# An antibody Fv against the helix and loops of ThiS

The binder, an antibody Fv, covered a short helix and its flanking loops on the thiamine biosynthesis protein ThiS from Filimonas. All structures and effects came from structure prediction, and nothing was measured in the laboratory.

Target sequence, possibly one domain of the protein: MQVQINHQSFSLPEGQPASVTQLLQQAGFTGQTGIALAVNNKVVPRHLWPFHLLQQGDSITLISATQGG

Starting design: VH: EVQLVESGGDLVKPGGSLKLSCAASGFTISDYFMSWVRQTPDKRLEWVATIVQGGSASYYPDTVKGRFTISRDNAKNTLYLQMSSLKSEDTAMYYCTRLWPTYYDDDDLRSYWGQGTSVTVSS VL: NIMMTQSPSSLAVSAGEKVTMNCKSSQSLYFKDDEKNYLAWYQQKPGQSPKLLIYWASTRASGVPDRFTGSGSGTDFTLTISSVQTEDLAVYYCHQDLDPSKTTFGGGTKLEIK

Predicted starting complex, target first:
């Protein structure tokens, strides 16, 4: 499955749906604080990240508090 | 404007089946977590099903697991609840709901309920 | 399952009086990662669907009058109506919305106006 993270393509394993939490783990963003995340321009509440399933072609925007600053 | 309109509630005999519908407007249902919540005659609210955004996972409490199936039709923007092996305990008003918000700054739009559709399971 | 227990089951007060009702969960509703308590309060007036009053334990939904106050954290939560109005006749429910795969409601507190 292919998604975009901040306009760059990212590949996820085939065979089962991946959550936002799993995307962040594979992309190496685990443990970072102050990150907000949108999927297709809709901000996903942080407590729902383990349940929000990604689809082919989803566009993910990561917003860091340090970048907003 | 977000609206949820349930239909399909009826009187059915124990052991019977019924399919409820919820027509959604003002948003795309596949982008949201959607749920069915029922209100029993004693006014208790009971969650009965959730389908995740994207639609590939669904969750149920033990009381209905294996008997109820939540599903959707994206082309019709419609949520469904297929109920089978109905029992008298399933008698309730069934609400279609969107309970989880997407917007941190717009708190009025965080919870939507339809008017409900009535299901009675009686001999 | 997270058990939600509301008390009292019902109460009756005169208009203008202060009302307090409680909700207790069997597990903490505090989510460390965003520092919020995922407890909501709903109002259901006769013949209507439930309407959201309070979310994140203490944040009023838009249009909700200042007399409604949510407080508490962890497992213990309170809804207070500082000066009850006649239109506040309703059943009030607490709702834990931390996890969409196992969300639960309290049994309700019925408020009557003498």
């Amino acid at each position: 499955m292919q998604v975009q993270i901040n306009h760059q393509s990212f590949s996820l394993p085939e065979g089962q749906p991946a959550s936002v939490t799993q995307l962040l783990q594979q992309a190496g963003f685990t443990g970072q604080t102050g990150i907000a995340l949108a999927v297709n321009n809709k901000v996903v509440p942080r407590h729902l990240w383990p349940f929000h399933l990604l689809q082919q072609g989803d566009s993910i925007t990561l917003i860091s508090a340090t970048q907003g600053g | 404007e977000v609206q949820l309109v349930e239909s399909g509630g009826d009187l059915v005999k124990p052991g019977g089946s019924l399919k409820l519908s919820c027509a959604a407007s003002g948003f795309t249902i596949s982008d949201y977590f959607m749920s069915w919540v029922r209100q029993t005659p004693d006014k208790r609210l009971e969650w009965v099903a959730t389908i995740v955004q994207g639609g590939s996972a669904s969750y149920y409490p033990d009381t209905v697991k294996g008997r109820f199936t939540i599903s959707r039709d994206n082309a019709k923007n419609t949520l469904y609840l297929q109920m089978s092996s109905l029992k008298s305990e399933d008698t309730a008003m069934y609400y279609c709901t969107r309970l989880w918000p997407t917007y941190y700054d717009d708190d009025d739009l965080r919870s939507y309920w339809g008017q409900g559709t009535s299901v009675t399971v009686s001999s | 399952n997270i058990m939600m227990t509301q008390s009292p089951s019902s109460l009756a007060v005169s208009a203008g009086e202060k009302v307090t009702m409680n909700c207790k969960s069997s597990q903490s509703l505090y989510f460390k990662d965003d520092e919020k308590n995922y407890l909501a309060w709903y109002q259901q007036k006769p013949g209507q669907s439930p309407k959201l009053l309070i979310y994140w334990a203490s944040t009023r939904a838009s249009g909700v009058p200042d007399r409604f106050t949510g407080s508490g954290s962890g497992t213990d939560f309170t809804l207070t109506i500082s000066s009850v109005q006649t239109e506040d006749l309703a059943v009030y429910y607490c709702h834990q919305d931390l996890d969409p795969s196992k969300t639960t409601f309290g049994g309700g507190t019925k408020l009557e106006i003498k």

Numbering is sequential along each chain. Binder residues are marked HC (heavy chain) or LC (light chain), and unmarked residues are the target's. Initially, the light chain met the helix at R46, H47 and L48, CDR-H3 reached V43 and P45 in the preceding loop, and CDR-H1 and CDR-H2 covered F51, H52 and L53 in the following one. Each trial was built on and compared with the running best, at first the starting design.

## CDR-H3 and the neighbouring CDR1 loops

The HC D31K + LC D34S variant's predicted affinity for the target decreased sharply. HC D31 had only grazed K42, and LC D34 had no stable contact. The variant could not be placed confidently on the target. A lysine near K42 may have been repelled, but the substitutions were not tested separately.

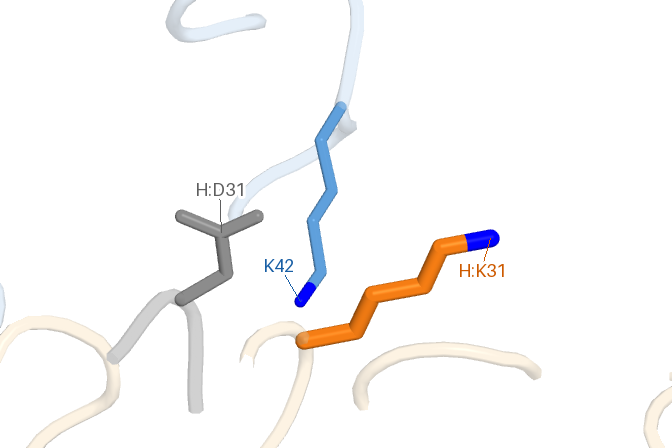
HC D31K beside K42, with the old side chain in gray, the new one in orange and target residues in blue. Only one of the repeated predictions is pictured each time, with dashes for its possible hydrogen bonds; a bond that most other predictions lack is treated as absent in the text.

Our model suggested that HC Y32F + HC W100Q did not appreciably affect recognition of the target. HC Y32 had brushed K42 and HC W100 had packed against L48, whereas neither replacement made a lasting contact. The hydrogen bond from HC Q53 to the L53 backbone also disappeared. The tryptophan's packing thus seemed dispensable, although the starting design remained the running best.

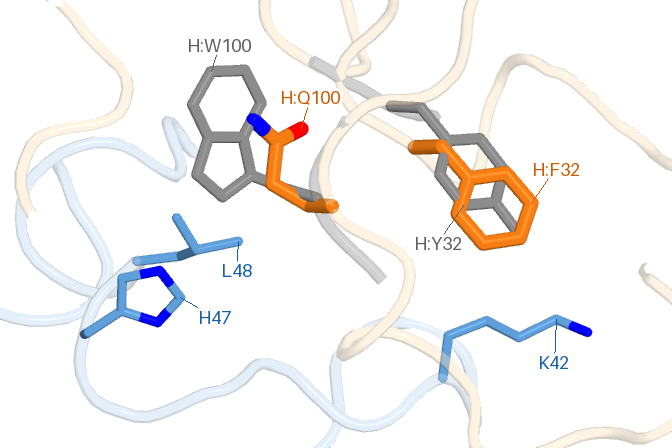
HC W100Q and HC Y32F with K42, H47 and L48.

For HC P101W, computed binding to the target was lower. The proline had lightly touched P45. The tryptophan packed against L48, but HC W100 lost its own contact there, and HC Q53 lost its bond to the L53 backbone. Since similar losses had just been tolerated, removing the proline's constraint on the loop may have mattered more.

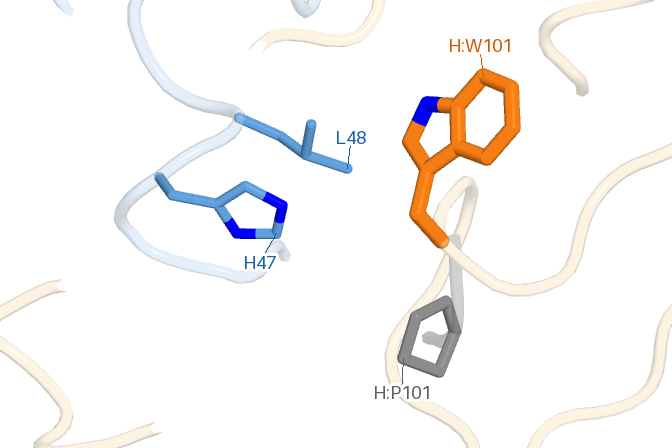
HC P101W with H47 and L48.

The HC P101T + HC Y104I variant's modelled affinity decreased. The threonine gained packing against H47, while HC W100 left L48. HC Y104 had lain against V43 and P45 and hydrogen-bonded to the R46 backbone, and isoleucine retained only V43. Either the lost proline or the lost aromatic ring could have been responsible.

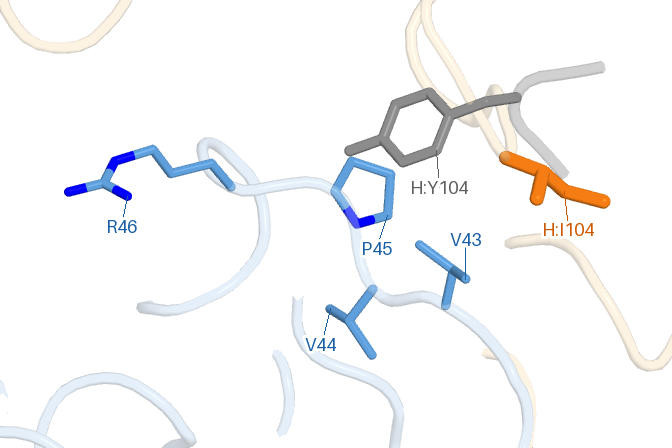
HC Y104I with V43, V44, P45 and R46.

The model suggested that HC F33R + LC D33L severely hindered recognition, and it found no reliable binding pose. HC F33 had packed against F51, and LC D33 had lain at the edge of R46. The pair put a charge at an aromatic contact and removed an acid near an arginine, both plausible liabilities.

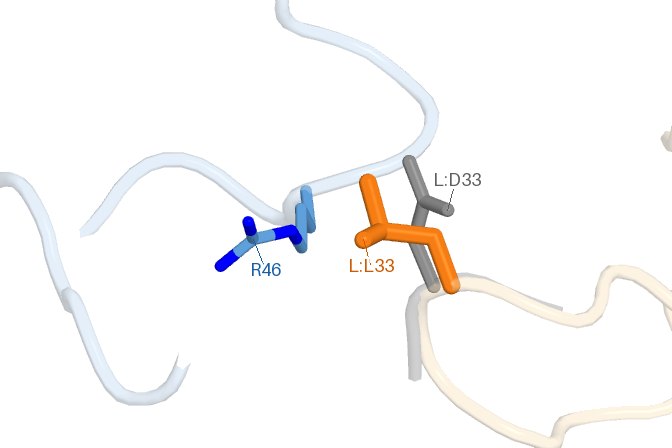
LC D33L beside R46, with the variant laid onto the earlier design's pose.

## CDR-H2 and CDR-H3 on either side of the helix

For HC V52I + HC T102S + LC L98Y, predicted binding was lower. Isoleucine packed against L53 as valine had, HC position 102 shifted its faint contact from V43 to P45, and LC position 98 still only skimmed H47. New contacts formed from HC Y32 to K42, HC P101 to H47 and HC Y103 to P45, while HC W100 left L48 and LC D99 left F51. These exchanges did not clearly explain the decline.

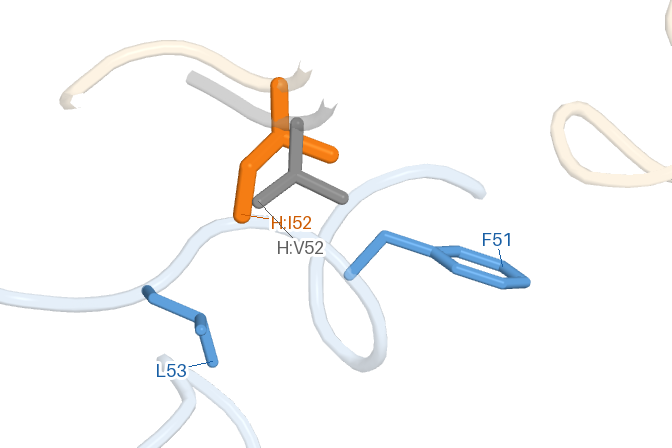
HC V52I with F51 and L53.

The HC Q53N variant's predicted affinity increased, and it became the running best. Asparagine preserved the glutamine's packing on H52 and its hydrogen bonds to H52 and the L53 backbone, while adding packing against L53. HC S56 also reached P17 and HC D105 reached K42, although HC W100 and LC D99 lost their packing on L48 and F51. The same amide on a shorter side chain probably let CDR-H2 sit closer.

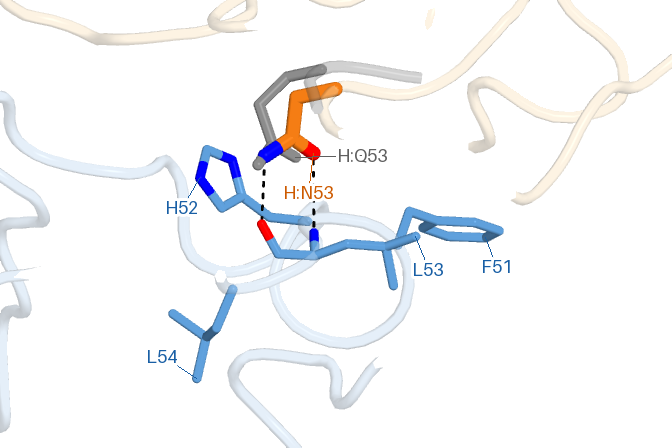
HC Q53N with F51, H52, L53 and L54.

Our model suggested that HC D106E hindered recognition. Neither acid made a steady contact with the target, but the neighbouring HC D105 lost its packing against K42, while LC S101 gained contact with F51. The effect was presumably indirect, through the shape of CDR-H3.

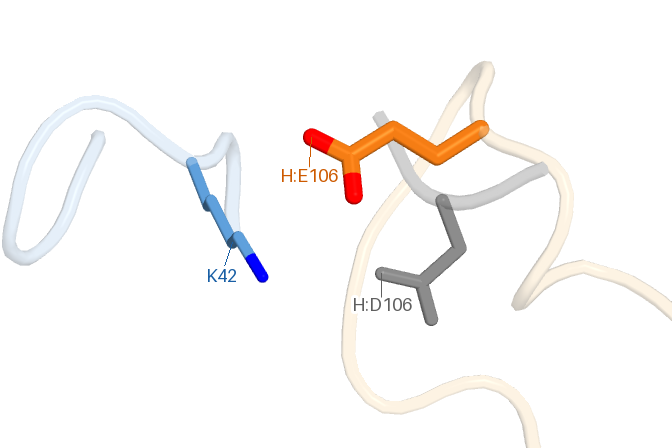
HC D106E and K42.

For HC A57R + HC T102P + HC Y104F, computed binding was lower. Arginine packed against L53, which alanine had scarcely reached, and proline replaced the threonine's diffuse contacts with packing on P45. HC Y104 had by then formed a backbone-to-backbone hydrogen bond with V43. Phenylalanine still packed on V43, but lost that bond and the P45 contact. HC W100 regained L48 and HC D105 left K42. The new proline may have distorted the loop, though it was not tested alone.

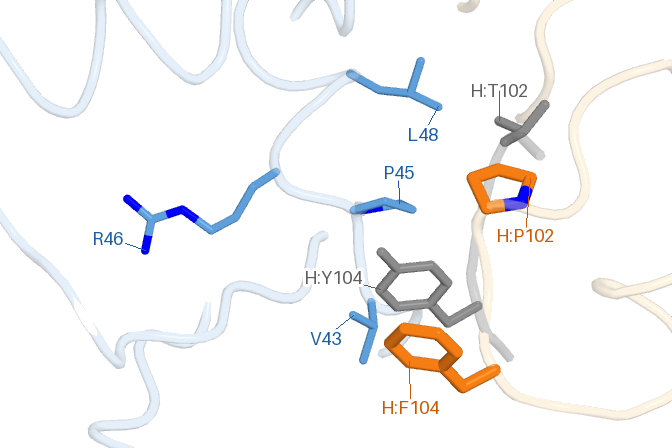
HC T102P and HC Y104F with V43, P45, R46 and L48.

The HC V52T variant's predicted affinity decreased greatly. Valine had packed against L53, whereas threonine only brushed F51 and L53. HC N53 also lost its packing on L53, and HC D105 its packing on K42. Threonine is nearly the same shape as valine, so the likely cause was a hydroxyl replacing a methyl against a hydrophobic surface.

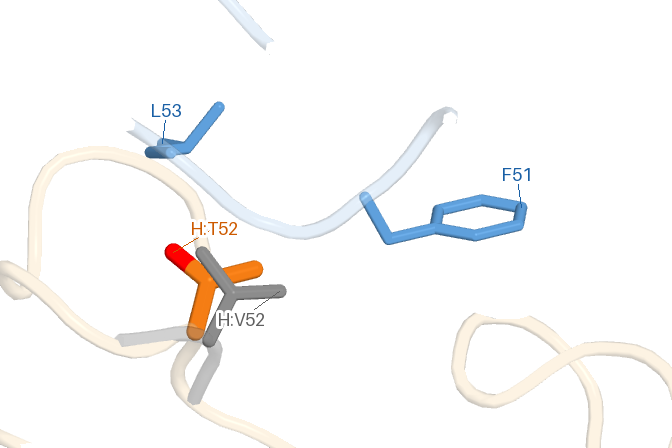
HC V52T with F51 and L53.

## The region around P17 and L53

The model suggested that HC A57R + HC W100F enhanced recognition, and both substitutions were carried forward. Where alanine had hardly met L53, arginine packed against it and hydrogen-bonded to the P17 backbone, although HC N53 lost its L53 packing. Phenylalanine grazed L48, where tryptophan no longer had a steady contact. Arginine's long aliphatic stem and polar tip suited this site, but the earlier variant containing it had fared worse without the P17 bond, and the gain could not be assigned to either substitution alone.

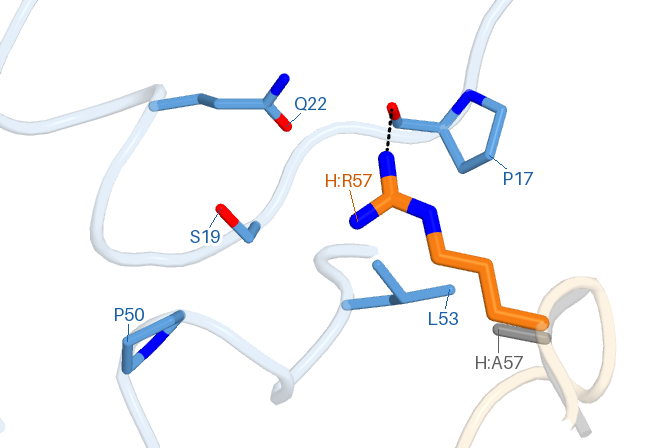
HC A57R with P17, S19, Q22, P50 and L53.

For HC V52A + HC R57S + LC F31A, modelled binding was lower. All of these shortened a contacting side chain. HC positions 52 and 57 kept only faint contact with L53, the P17 bond vanished, and LC position 31 no longer covered R46 and H47. New packing of LC D34 against R46 evidently did not compensate.

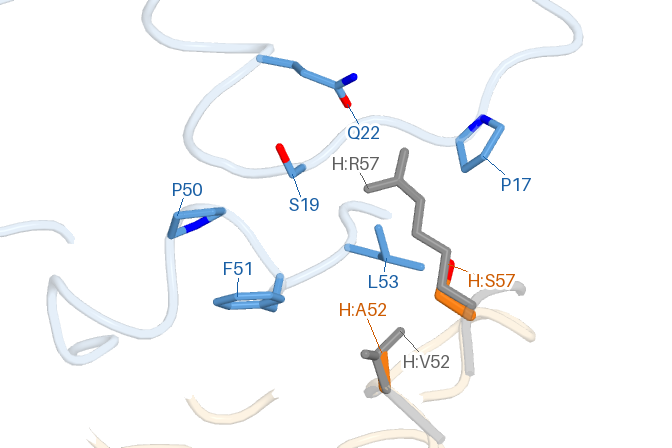
HC R57S and HC V52A with P17, F51 and L53.

The HC G55E + HC Y104F variant's predicted affinity was roughly maintained, and the running best was unchanged. Like glycine, the glutamate made no stable contact. Phenylalanine kept the packing and backbone bond with V43 but lost P45, and the backbone bond from LC D97 to H47 was also lost. The tyrosine hydroxyl appeared unnecessary here.

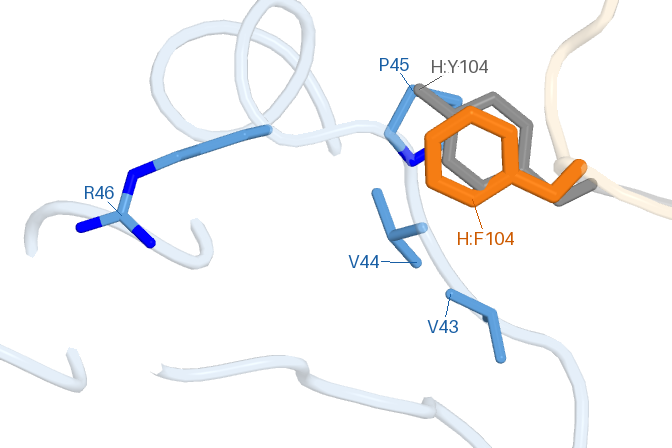
HC Y104F with V43, V44, P45 and R46.

Our model suggested that HC R57Y + LC Y38W + LC L98F strongly hindered recognition. The new tyrosine packed on L53 but lacked the arginine's bond to P17. Tryptophan packed against P45 and H47 without the hydrogen bond that LC Y38 had made to H47, and LC position 98 remained marginal. Aromatic bulk apparently could not replace these polar contacts, though the individual costs were unresolved.

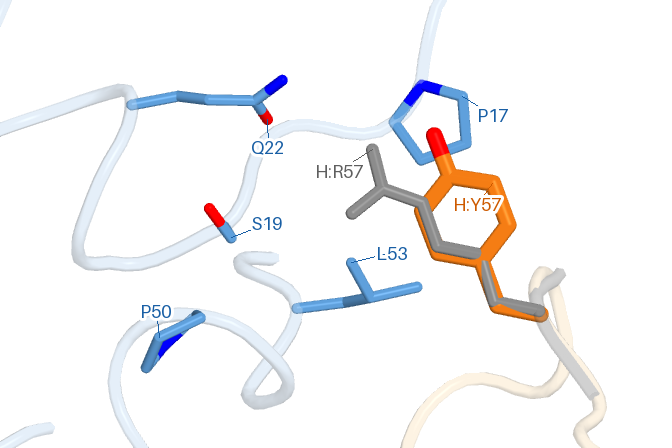
HC R57Y with P17, S19, Q22, P50 and L53.

For HC G55E + HC S56G + HC Y104F, predicted binding was higher, and this became the running best. The glutamate now packed against P17, while glycine kept only the serine's light contact with L53. Phenylalanine retained the tyrosine's packing on V43 and P45 and its backbone bond to V43, and HC F33 gained L48. Because the other two substitutions together had been neutral, HC S56G made the difference in this background, perhaps by letting the turn bend so that HC E55 reached P17.

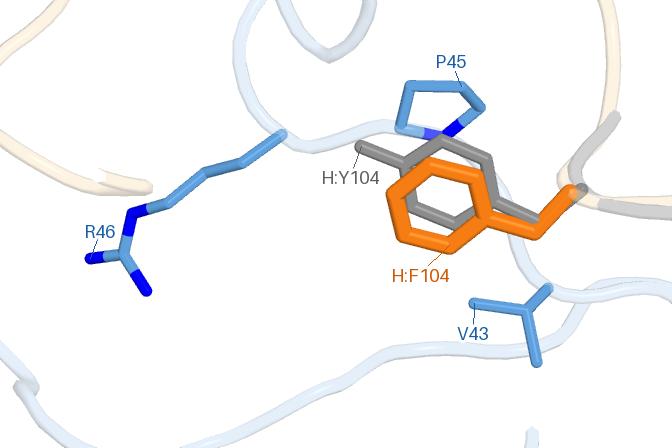
HC Y104F with V43, P45 and R46.

## The helix and its flanks

The LC P100E variant's computed affinity decreased. Glutamate packed against L48 and F51 as proline had, but the adjacent LC S101 lost F51. A charged, flexible residue was probably a poorer match for this hydrophobic patch than a rigid, nonpolar ring.

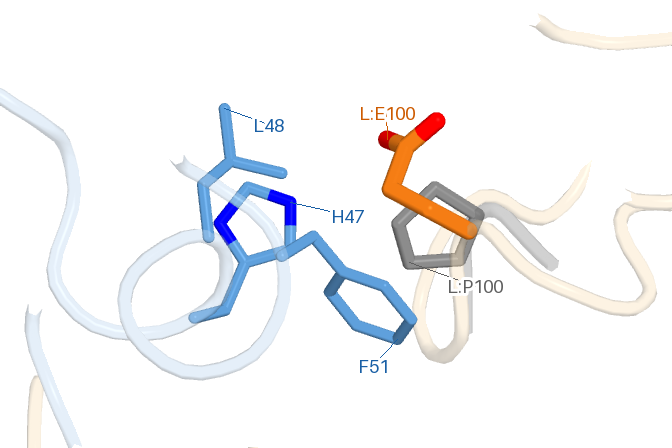
LC P100E with H47, L48 and F51.

The model suggested that HC P101Y hindered recognition. Both residues touched P45 and L48 only lightly, so the contacts offered no explanation. Together with the tryptophan and threonine variants, the result pointed to a role for the proline in shaping CDR-H3.

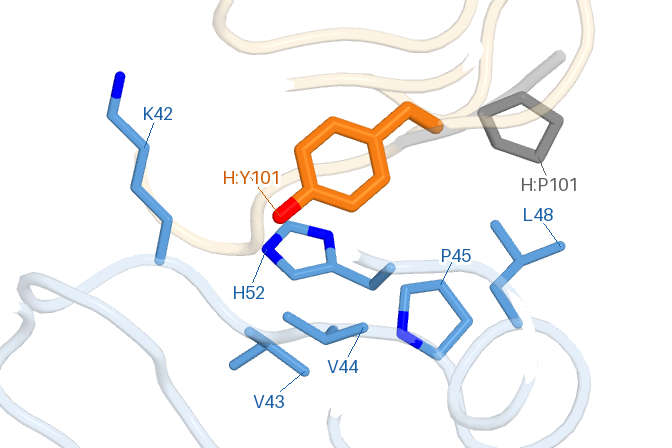
HC P101Y with K42, V43, V44, P45, L48 and H52.

For LC D33E, predicted binding was about steady, and the substitution was not retained. The aspartate had by this stage packed against R46 and formed a salt bridge with it, whereas glutamate kept only the packing. A nearby negative charge may have sufficed without that exact geometry.

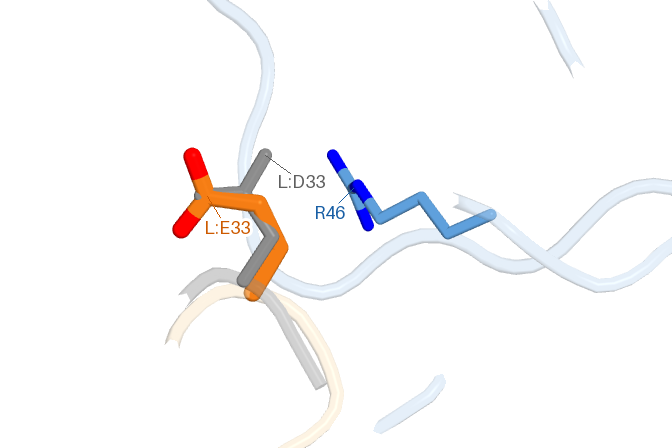
LC D33E beside R46.

## The interface as a whole

The best design overall carried HC Q53N + HC G55E + HC S56G + HC A57R + HC W100F + HC Y104F, with the light chain unchanged. Its interface was modelled with confidence, and its predicted binding was far better than that of the starting design.

Final design: VH: EVQLVESGGDLVKPGGSLKLSCAASGFTISDYFMSWVRQTPDKRLEWVATIVNGEGRSYYPDTVKGRFTISRDNAKNTLYLQMSSLKSEDTAMYYCTRLFPTYFDDDDLRSYWGQGTSVTVSS VL: NIMMTQSPSSLAVSAGEKVTMNCKSSQSLYFKDDEKNYLAWYQQKPGQSPKLLIYWASTRASGVPDRFTGSGSGTDFTLTISSVQTEDLAVYYCHQDLDPSKTTFGGGTKLEIK

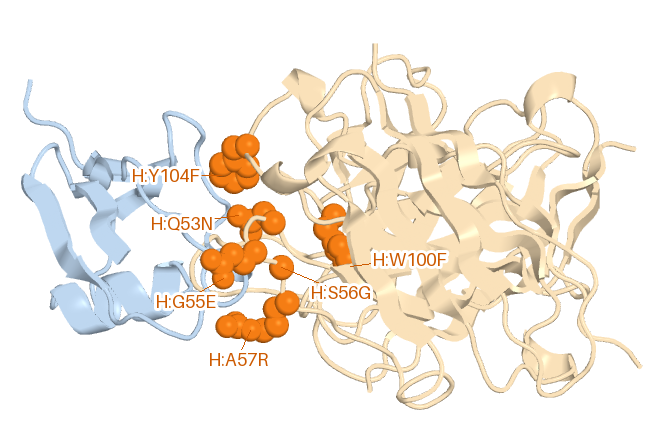
The final complex, with the target in pale blue, the binder in pale orange and side chains that differ from the start as orange spheres.

The predictions favored nonpolar cover for the patch formed by L48, F51 and L53, supplied by HC F33, HC V52 and LC P100. Beside it, they favored a short amide at HC position 53 to bond with H52 and the L53 backbone. The best design reached P17 through HC E55 and HC R57, with a flexible glycine between them.

Across the helix, the favored arrangement laid the aromatic HC Y103 and HC F104 along K42 to P45, with a backbone bond to V43, and preserved HC P101 and HC D106. On the helix itself, it kept LC F31 against R46 and H47, hydrogen bonds from LC Y38 and the LC D97 backbone to H47, and an acid near R46.

The predictions argued most clearly against a polar residue at HC position 52, a charge at LC position 100 and replacement of HC P101. Combined substitutions also cautioned against positive charge near K42 or F51, shortening contacting side chains, and trading hydrogen bonds for aromatic bulk.